Engineer: The target is a putative signal peptide protein from Planctomycetota: MSIRLFAIAIAAACLMTAEASAQVTASSYSNGGTAISTASGRGNTRLNASSYATNGGYARADMRGSGRNGGFASGNSTAYANGGVAISQGRSHANGWGARSHANSRAVTHGGFSRSSSTAKALGNWSNARANSTANSWFGRSSTSRARAVDRRYSPPSSTAPVQNAVMPW

The starting minibinder is: DRHHPDVDRELFFENADGRLTARARLLADSAPATVRVVVSSGGRRVRATLPLSRRRPRRTVVIDLRRFGSRVVRANRPVTD

This is the structural model for those sequences.
């Protein structure tokens, strides 16, 4: 067996181990219209939804994932609008001992409105949830960001469910 | 081994024409939590600490961001003890 074939087999095995989870990606683009992307999945999943709208359009991205039996659910949702509306929502849910749940949502607009929401629930002993939400309305009128995280820990400190809100009016 | 109570809290920030509304709430049956809002610009820093408990599960702060020049609002992690 050549050294190159052995190295390929090791990399493939590591990739297969790292890819024990499913990946779901959705993306959309619109010039002046509506761009909507939705990514959803169950099991140990990594989800990405992104939407991009220009010329005063509407961009919406949604991510929803779940995991079980000490698994994880992780996802990113991103909406970007130039001159229009950006709305992003991420929801992540994991159950079981040592469950991990991560939801990241970002909405950015220039000259319009943005809204971002993230919810991460990790239900089970030694669980960890992280919900990050960011809404930026550069040179716009309004931005709204909401985040909720639920987890359970056995050791101090008990919670690491950070929430991030960055608002850039004007 | 031991069961710790869940921490379940929600943060909401809204900036409308330079008026920041920061709301934090503790959801039912959650352990107490503290939320910290930091606004900083040009070396100035304003902090609001929002302790949440069963007796005071909701807190709201309104801040005029135009007075500070900063447009970044950061939420802190809960502090437990």
């Amino acid at each position: 067996m050549s050294i190159r074939l052995f190295a390929i087999a090791i990399a493939a095995a590591c990739l297969m181990t790292a890819e024990a989870s499913a990946q779901v990606t959705a993306s959309s683009y619109s010039n002046g219209g509506t761009a909507i992307s939705t990514a959803s999945g169950r099991g140990n999943t990594r989800l990405n939804a992104s939407s991009y709208a220009t010329n005063g359009g509407y961009a919406r991205a949604d991510m929803r994932g779940s995991g079980r039996n000490g698994g994880f659910a992780s996802g990113n949702s991103t909406a970007y609008a130039n001159g229009g509306v950006a709305i992003s929502q991420g929801r992540s849910h994991a159950n079981g001992w040592g469950a991990r749940s991560h939801a990241n949502s970002r909405a950015v607009t220039h000259g319009g409105f943005s809204r971002s929401s993230s919810t991460a629930k990790a239900l089970g002993n030694w669980s960890n949830a992280r919900a990050n939400s960011t809404a930026n309305s550069w040179f716009g009128r309004s931005s709204t960001s909401r985040a909720r995280a639920v987890d359970r820990r056995y050791s101090p400190p008990s919670s690491t469910a950070p929430v991030q809100n960055a608002v850039m009016p004007w | 081994d031991r069961h710790h109570p869940d921490v379940d809290r929600e943060l909401f920030f809204e900036n409308a024409d330079g008026r920041l509304t920061a709301r934090a709430r503790l959801l039912a049956d959650s352990a107490p939590a503290t939320v910290r809002v930091v606004v900083s610009s040009g070396g100035r820093r304003v902090r609001a600490t929002l302790p949440l408990s069963r007796r005071r599960p909701r807190r709201t702060v309104v801040i005029d961001l135009r007075r500070f020049g900063s447009r970044v609002v950061r939420a802190n992690r809960p502090v437990t003890d």

Where do they meet?

Analyst: Binder strand 6–14 pairs with the target strand around S145–D151. Binder D6, D8 and E10 form salt bridges with target R152, R148 and R146, respectively, and the target's C-terminal stretch, out to W170, adds further contacts. All structures and effects on binding here are computed predictions, not measurements. Each variant is compared with the best design so far, the reference.

Engineer: Imagine the starting design with R9H+F13A. How does its predicted affinity compare?

Analyst: It comes out lower. In the reference, binder R9 hydrogen-bonds to the backbone of target A161, while binder F13 pairs with target S145 and rests against N165. The variant has no reliable placement, and neither mutation can be blamed alone.

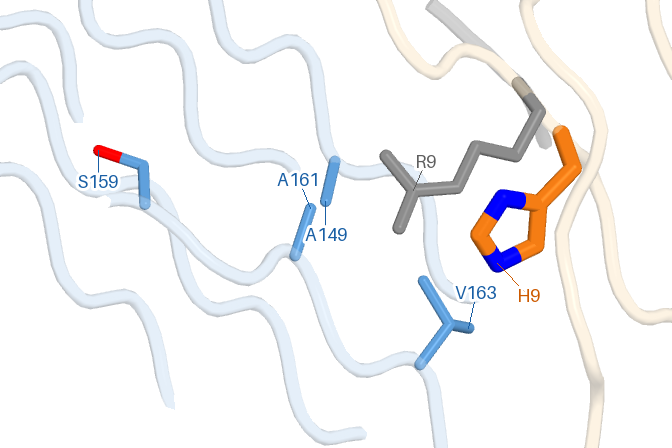
R9H near target A149, S159, A161 and V163, with the old side chain gray, the new one orange and target residues blue. Only one of the repeated predictions is pictured each time, with dashes for its possible hydrogen bonds; the text counts only contacts that most of the models share.

Engineer: Does L11V+N15L+R77L reduce predicted binding?

Analyst: No, predicted binding increases, and this becomes the reference. Binder residue 15 keeps its backbone bond to target S143 but trades V167 and P169 for V163, Q164 and N165. Binder V11 loses the packing on target V163, and binder L77 only grazes the target. The pose shifts, bringing binder V7 against target P157 and binder F13 against target A161 and V163. This repacking may explain the gain, which belongs to the three mutations together.

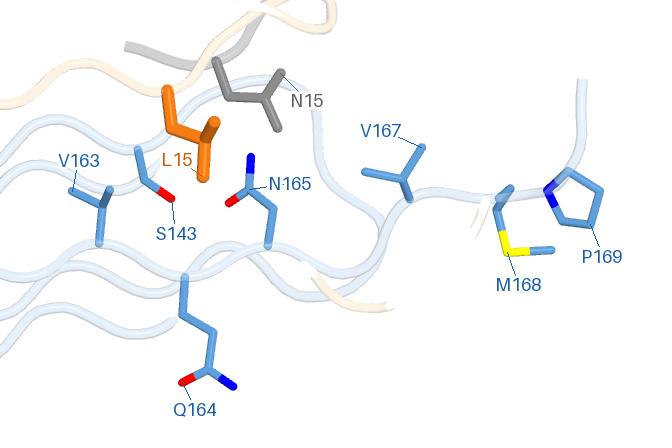
N15L with target S143, V163, Q164, N165, V167 and P169.

Engineer: Does L15F impair modelled binding?

Analyst: Yes, it is predicted to. The backbone bond to target S143 survives, but the ring lies against V167 instead of V163, Q164 and N165. A bulky aromatic may fit this binder loop less well.

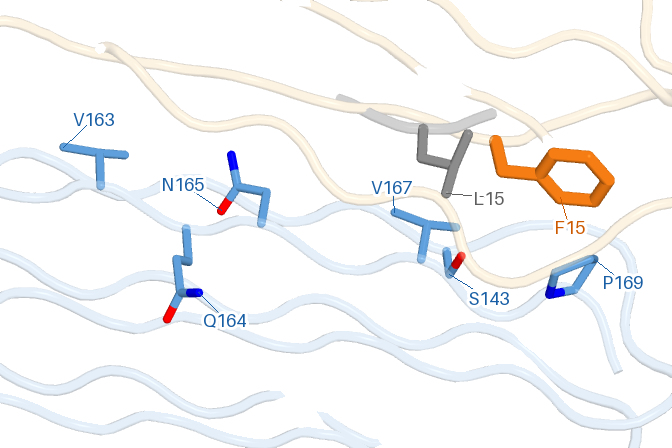
L15F with target S143, V163, Q164, N165 and V167.

Engineer: Could R9D weaken the predicted interaction?

Analyst: Yes, a large weakening is expected. Binder R9 pairs with target A149 and hydrogen-bonds to the backbone of P157. With aspartate, no dependable pose emerges. A short acid probably cannot replace arginine's reach and hydrogen-bond donors.

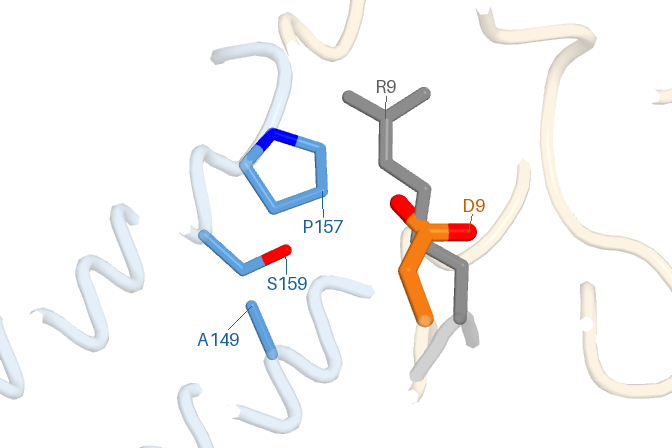
R9D laid onto the reference pose, near target A149, P157 and S159.

Engineer: Should E10Q be considered a downgrade?

Analyst: Yes, a predicted downgrade. Binder E10 lies against target R146 and R148 and forms a salt bridge with R146. Glutamine has a similar shape but no charge, and the pose becomes uncertain, suggesting that the charge matters.

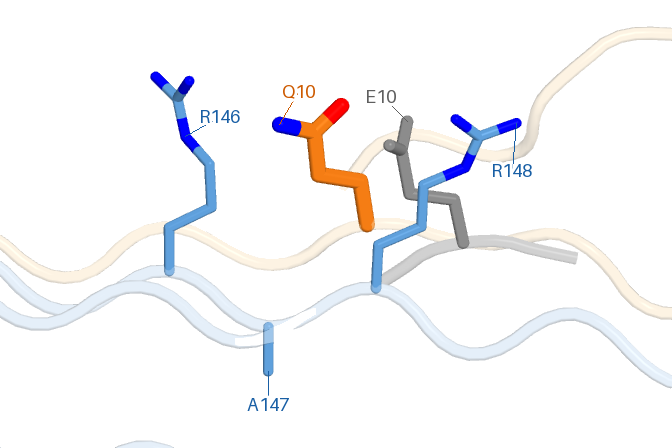
E10Q beside target R146, A147 and R148.

Engineer: Suppose the reference carries R2W+E10R+V11H. How does its computed affinity compare?

Analyst: It is predicted to be far lower, with no settled pose. Binder R2 has no steady contact to lose, while binder V11 pairs with target A147. E10R would put a positive charge beside target R146 and R148, so repulsion is plausible, though the other mutations may contribute.

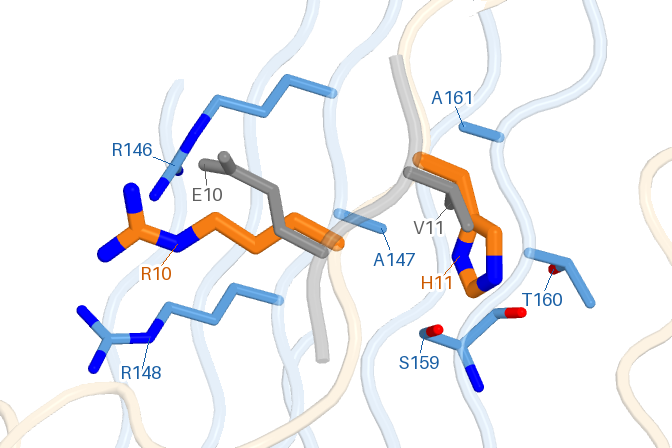
V11H and E10R laid onto the reference pose, near target R146–R148 and S159–A161.

Engineer: Is E10M expected to reduce binding?

Analyst: Yes, predicted binding falls sharply, and the binder cannot be placed with confidence. Methionine is long enough to lie along target R146 and R148 but cannot form the salt bridge. Its poorer showing than glutamine suggests that polarity helps here too.

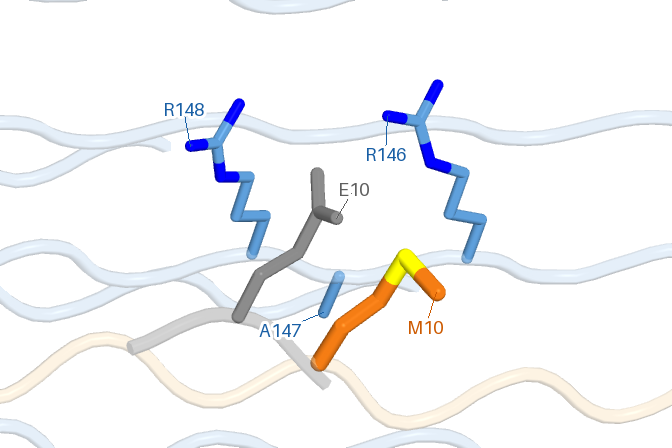
E10M beside target R146, A147 and R148.

Engineer: Does R9V impair predicted binding?

Analyst: Yes, the modelled loss is severe, leaving no trustworthy pose. Valine generally suits strands and could in principle keep the backbone pairing with target A149, but its side chain cannot hydrogen-bond to P157. That points to the arginine side chain itself.

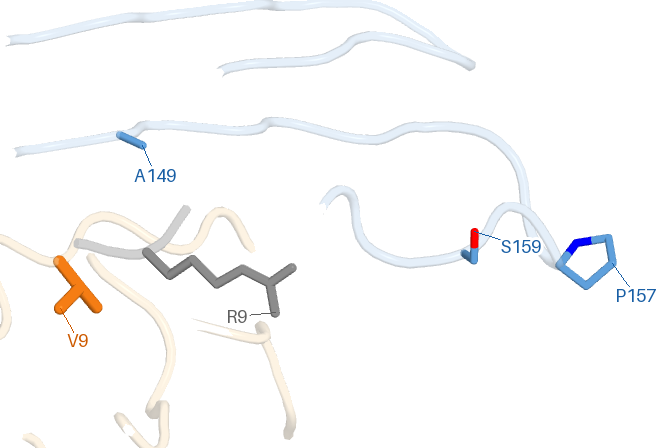
R9V near target A149, P157 and S159.

Engineer: Could L15G weaken the modelled interaction?

Analyst: Unlikely; it is predicted to strengthen it, and G15 is carried forward. Glycine keeps the backbone bond to target S143 and gives up leucine's packing. The pose shifts, and binder V7 and F13 lose contact with target P157 and A161, respectively. These losses do not explain the gain; perhaps a small, flexible residue lets the loop settle more easily.

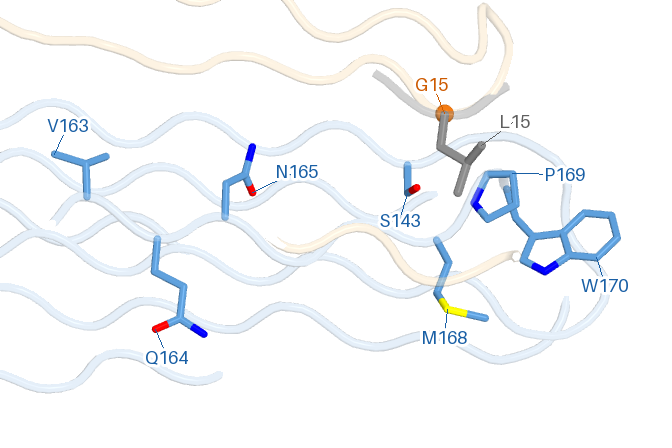
L15G with target S143, V163–N165 and M168–W170.

Engineer: Is R9I+F12S+F13H a downgrade from that reference?

Analyst: Yes, it is computed to be. In the reference, binder R9 pairs with target A149, binder F12 covers target T144 and R146, and binder F13 pairs with target S145 and touches V167. The variant shifts, and none of these positions keeps a steady contact. Losing the arginine and both phenyl rings probably unseats the strand, though their shares cannot be separated.

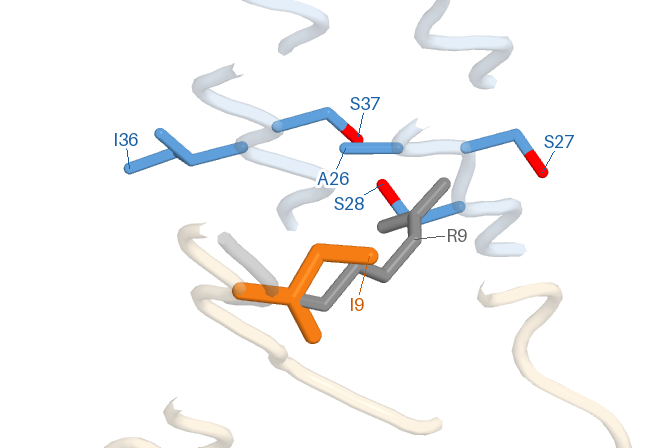
R9I, with the old binder laid onto the new pose, near target A26–S28, I36 and S37.

Engineer: Imagine a version differing only by V11S. What happens to predicted affinity?

Analyst: It comes out higher, making this the reference. Serine retains the backbone pairing with target A147 and adds hydrogen bonding to N165. Its small hydroxyl group appears to suit a polar partner that valine's side chain cannot bond with.

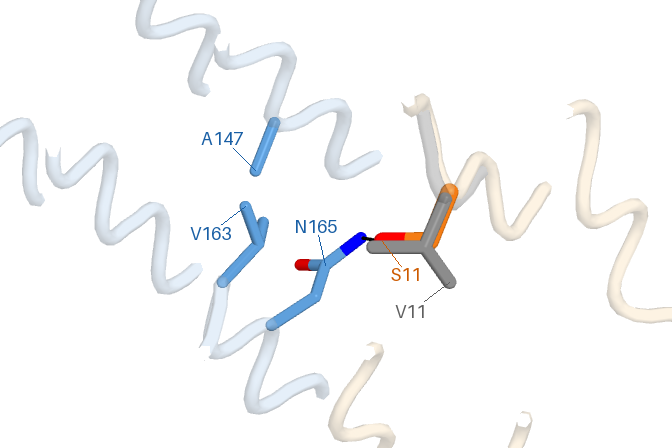
V11S with target A147, V163 and N165.

Engineer: Does R9A+A16F+L77V reduce computed binding?

Analyst: Yes, a steep drop is predicted, with no reliable pose. In this reference, binder R9 bonds to the backbones of target A129 and A149, packs against A149 and V163, and forms a salt bridge with D151. Binder A16 only brushes target S142, and binder L77 pairs with target V163 through its backbone. Truncating the arginine is the likeliest cause, but is not isolated.

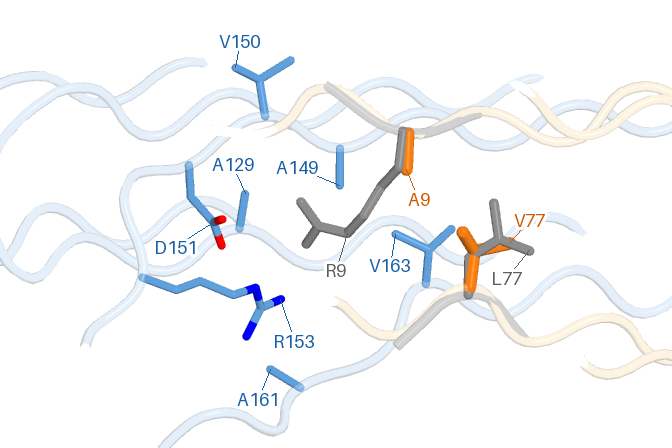
R9A and L77V laid onto the reference pose, near target A129, A149, D151 and V163.

Engineer: Does R9I+E14I impair modelled binding?

Analyst: Yes, it is predicted to be badly impaired, and the placement is uncertain. Isoleucine cannot reproduce binder R9's salt bridge to target D151. Binder E14 only skims target S143 and T144, so position 9 seems the larger loss, although both may matter.

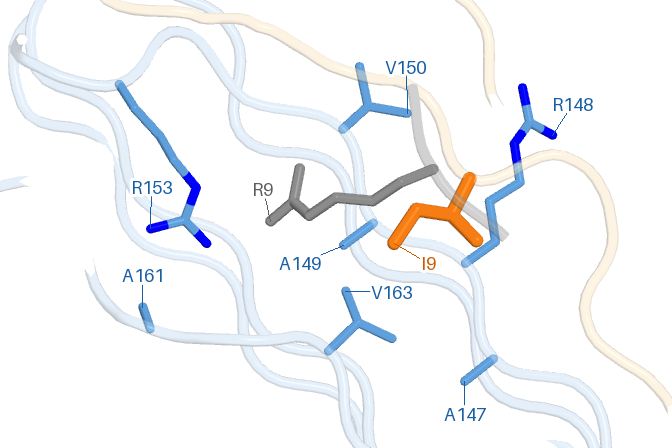
R9I laid onto the reference pose, near target A147–V150, A161 and V163.

Engineer: Could R9Y+R71H weaken the predicted interaction?

Analyst: Yes, it is expected to weaken it greatly, and no clear pose remains. Tyrosine is large and can donate a hydrogen bond, but offers target D151 no positive charge. Binder R71's packing against target M168 and W170 may suffer as well.

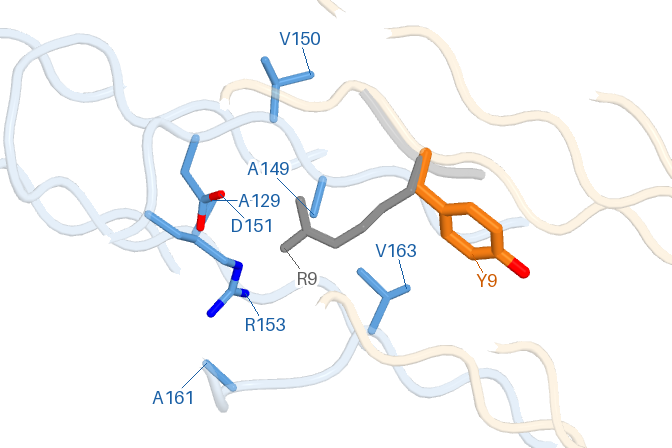
R9Y laid onto the reference pose, near target A129, A149, D151 and V163.

Engineer: Would E10W+S70Y count as a downgrade?

Analyst: Yes, a large predicted one, without a dependable pose. Tryptophan puts a bulky neutral ring where binder E10 forms its salt bridge with target R146, consistent with the other losses at this position. Binder S70 has only glancing contact with target P169 and W170, and the tyrosine's own effect is unknown.

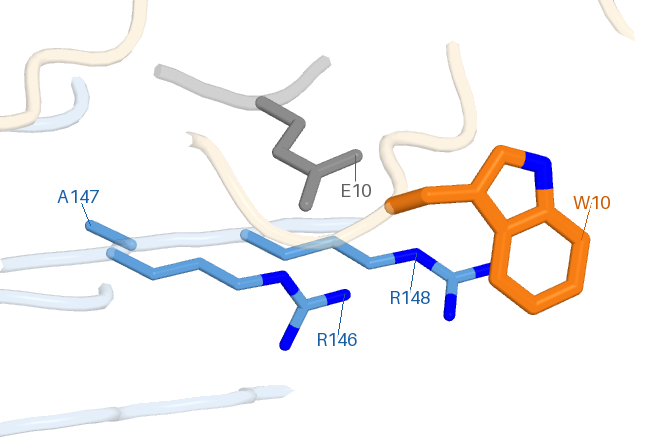
E10W laid onto the reference pose, beside target R146, A147 and R148.

Engineer: With R74L as the only mutation, how does expected affinity compare?

Analyst: It is predicted to be lower. Binder R74 lightly touches target Q164, N165 and A166, whereas leucine grazes only Q164. Such faint contacts explain little, though a polar side chain may better suit the neighbouring amides.

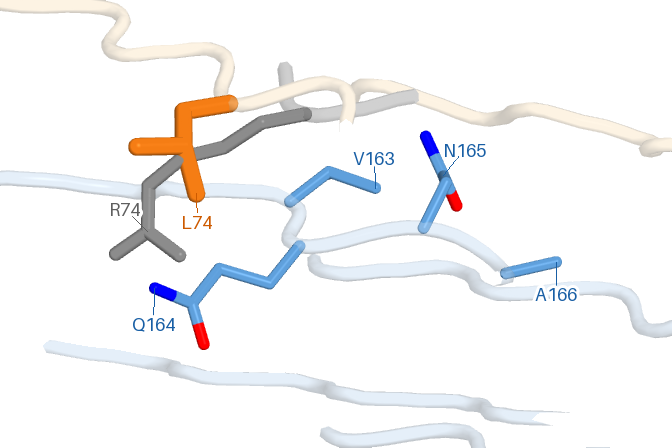
R74L beside target V163, Q164, N165 and A166.

Engineer: Does D6Y+R66K reduce predicted binding?

Analyst: No, predicted binding rises, and both mutations join the reference. Binder Y6 gives up the salt bridge to target R152 but still lies against it, and also reaches L123 and D151. Binder K66 just touches target W170, where arginine has no steady contact. Elsewhere, binder D1 gains packing on target Y154, and binder R9 loses its bond to target A129. The ring's broader contact may outweigh the lost charge pair, but neither mutation is tested alone.

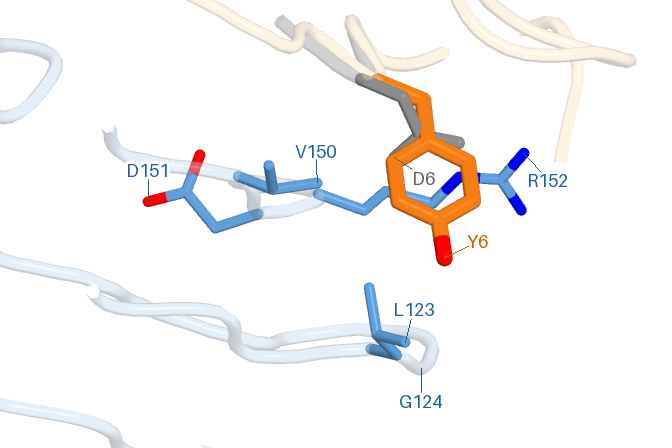
D6Y with target L123, G124, V150, D151 and R152.

Engineer: Does H4Y+G69A+R71K impair computed binding?

Analyst: Yes, the prediction is weaker binding. Binder residue 4 leaves target R153 and Y154 for W126. Binder residue 69 loses a faint contact with target W170, while the light contacts of binder residue 71 move from target V167 and M168 to N165 and W170. The pose shifts, separating binder D1 from target Y154 and binder F13 from target V167, so the cost may be spread across the interface.

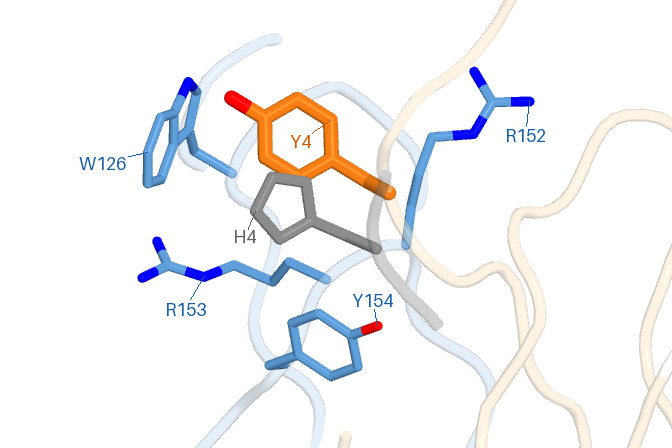
H4Y with target W126, R152, R153 and Y154.

Engineer: Which design is best overall?

Analyst: The one carrying D6Y+L11S+N15G+R66K+R77L relative to the start. It is predicted to bind far better than the starting design, with a confidently modelled interface: DRHHPYVDRESFFEGADGRLTARARLLADSAPATVRVVVSSGGRRVRATLPLSRRRPRRTVVIDLKRFGSRVVRANLPVTD

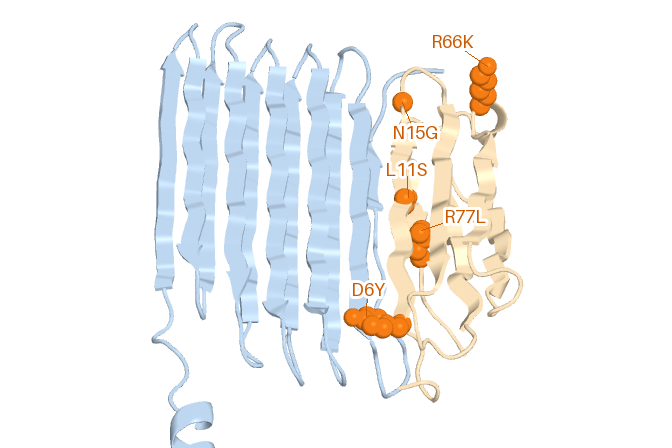
The final complex, with the target pale blue, the binder pale orange and side chains that differ from the start as orange spheres.

Engineer: What does this target want from a binder?

Analyst: The predictions favor backbone pairing from binder positions 7, 9, 11, 13 and 15 to target D151, A149, A147, S145 and S143, with binder V73 and A75 also pairing with target N165 and V163.

The clearest side-chain preferences are arginine at binder position 9, for target D151 and nearby backbone groups, and glutamate at 10, for target R146. Every variant replacing either fares worse. Binder D8 also keeps its salt bridge to target R148, though it is never varied.

Small residues do best at binder positions 11 and 15, serine and glycine respectively, although the serine's hydrogen bonding to target N165 is absent from the final model. Aromatics at binder positions 6, 12 and 13 supply packing, with support only from combined mutations. The predictions argue against neutralizing or reversing the charges at binder positions 9 and 10, placing a bulky ring at 15, or exchanging R74 for leucine.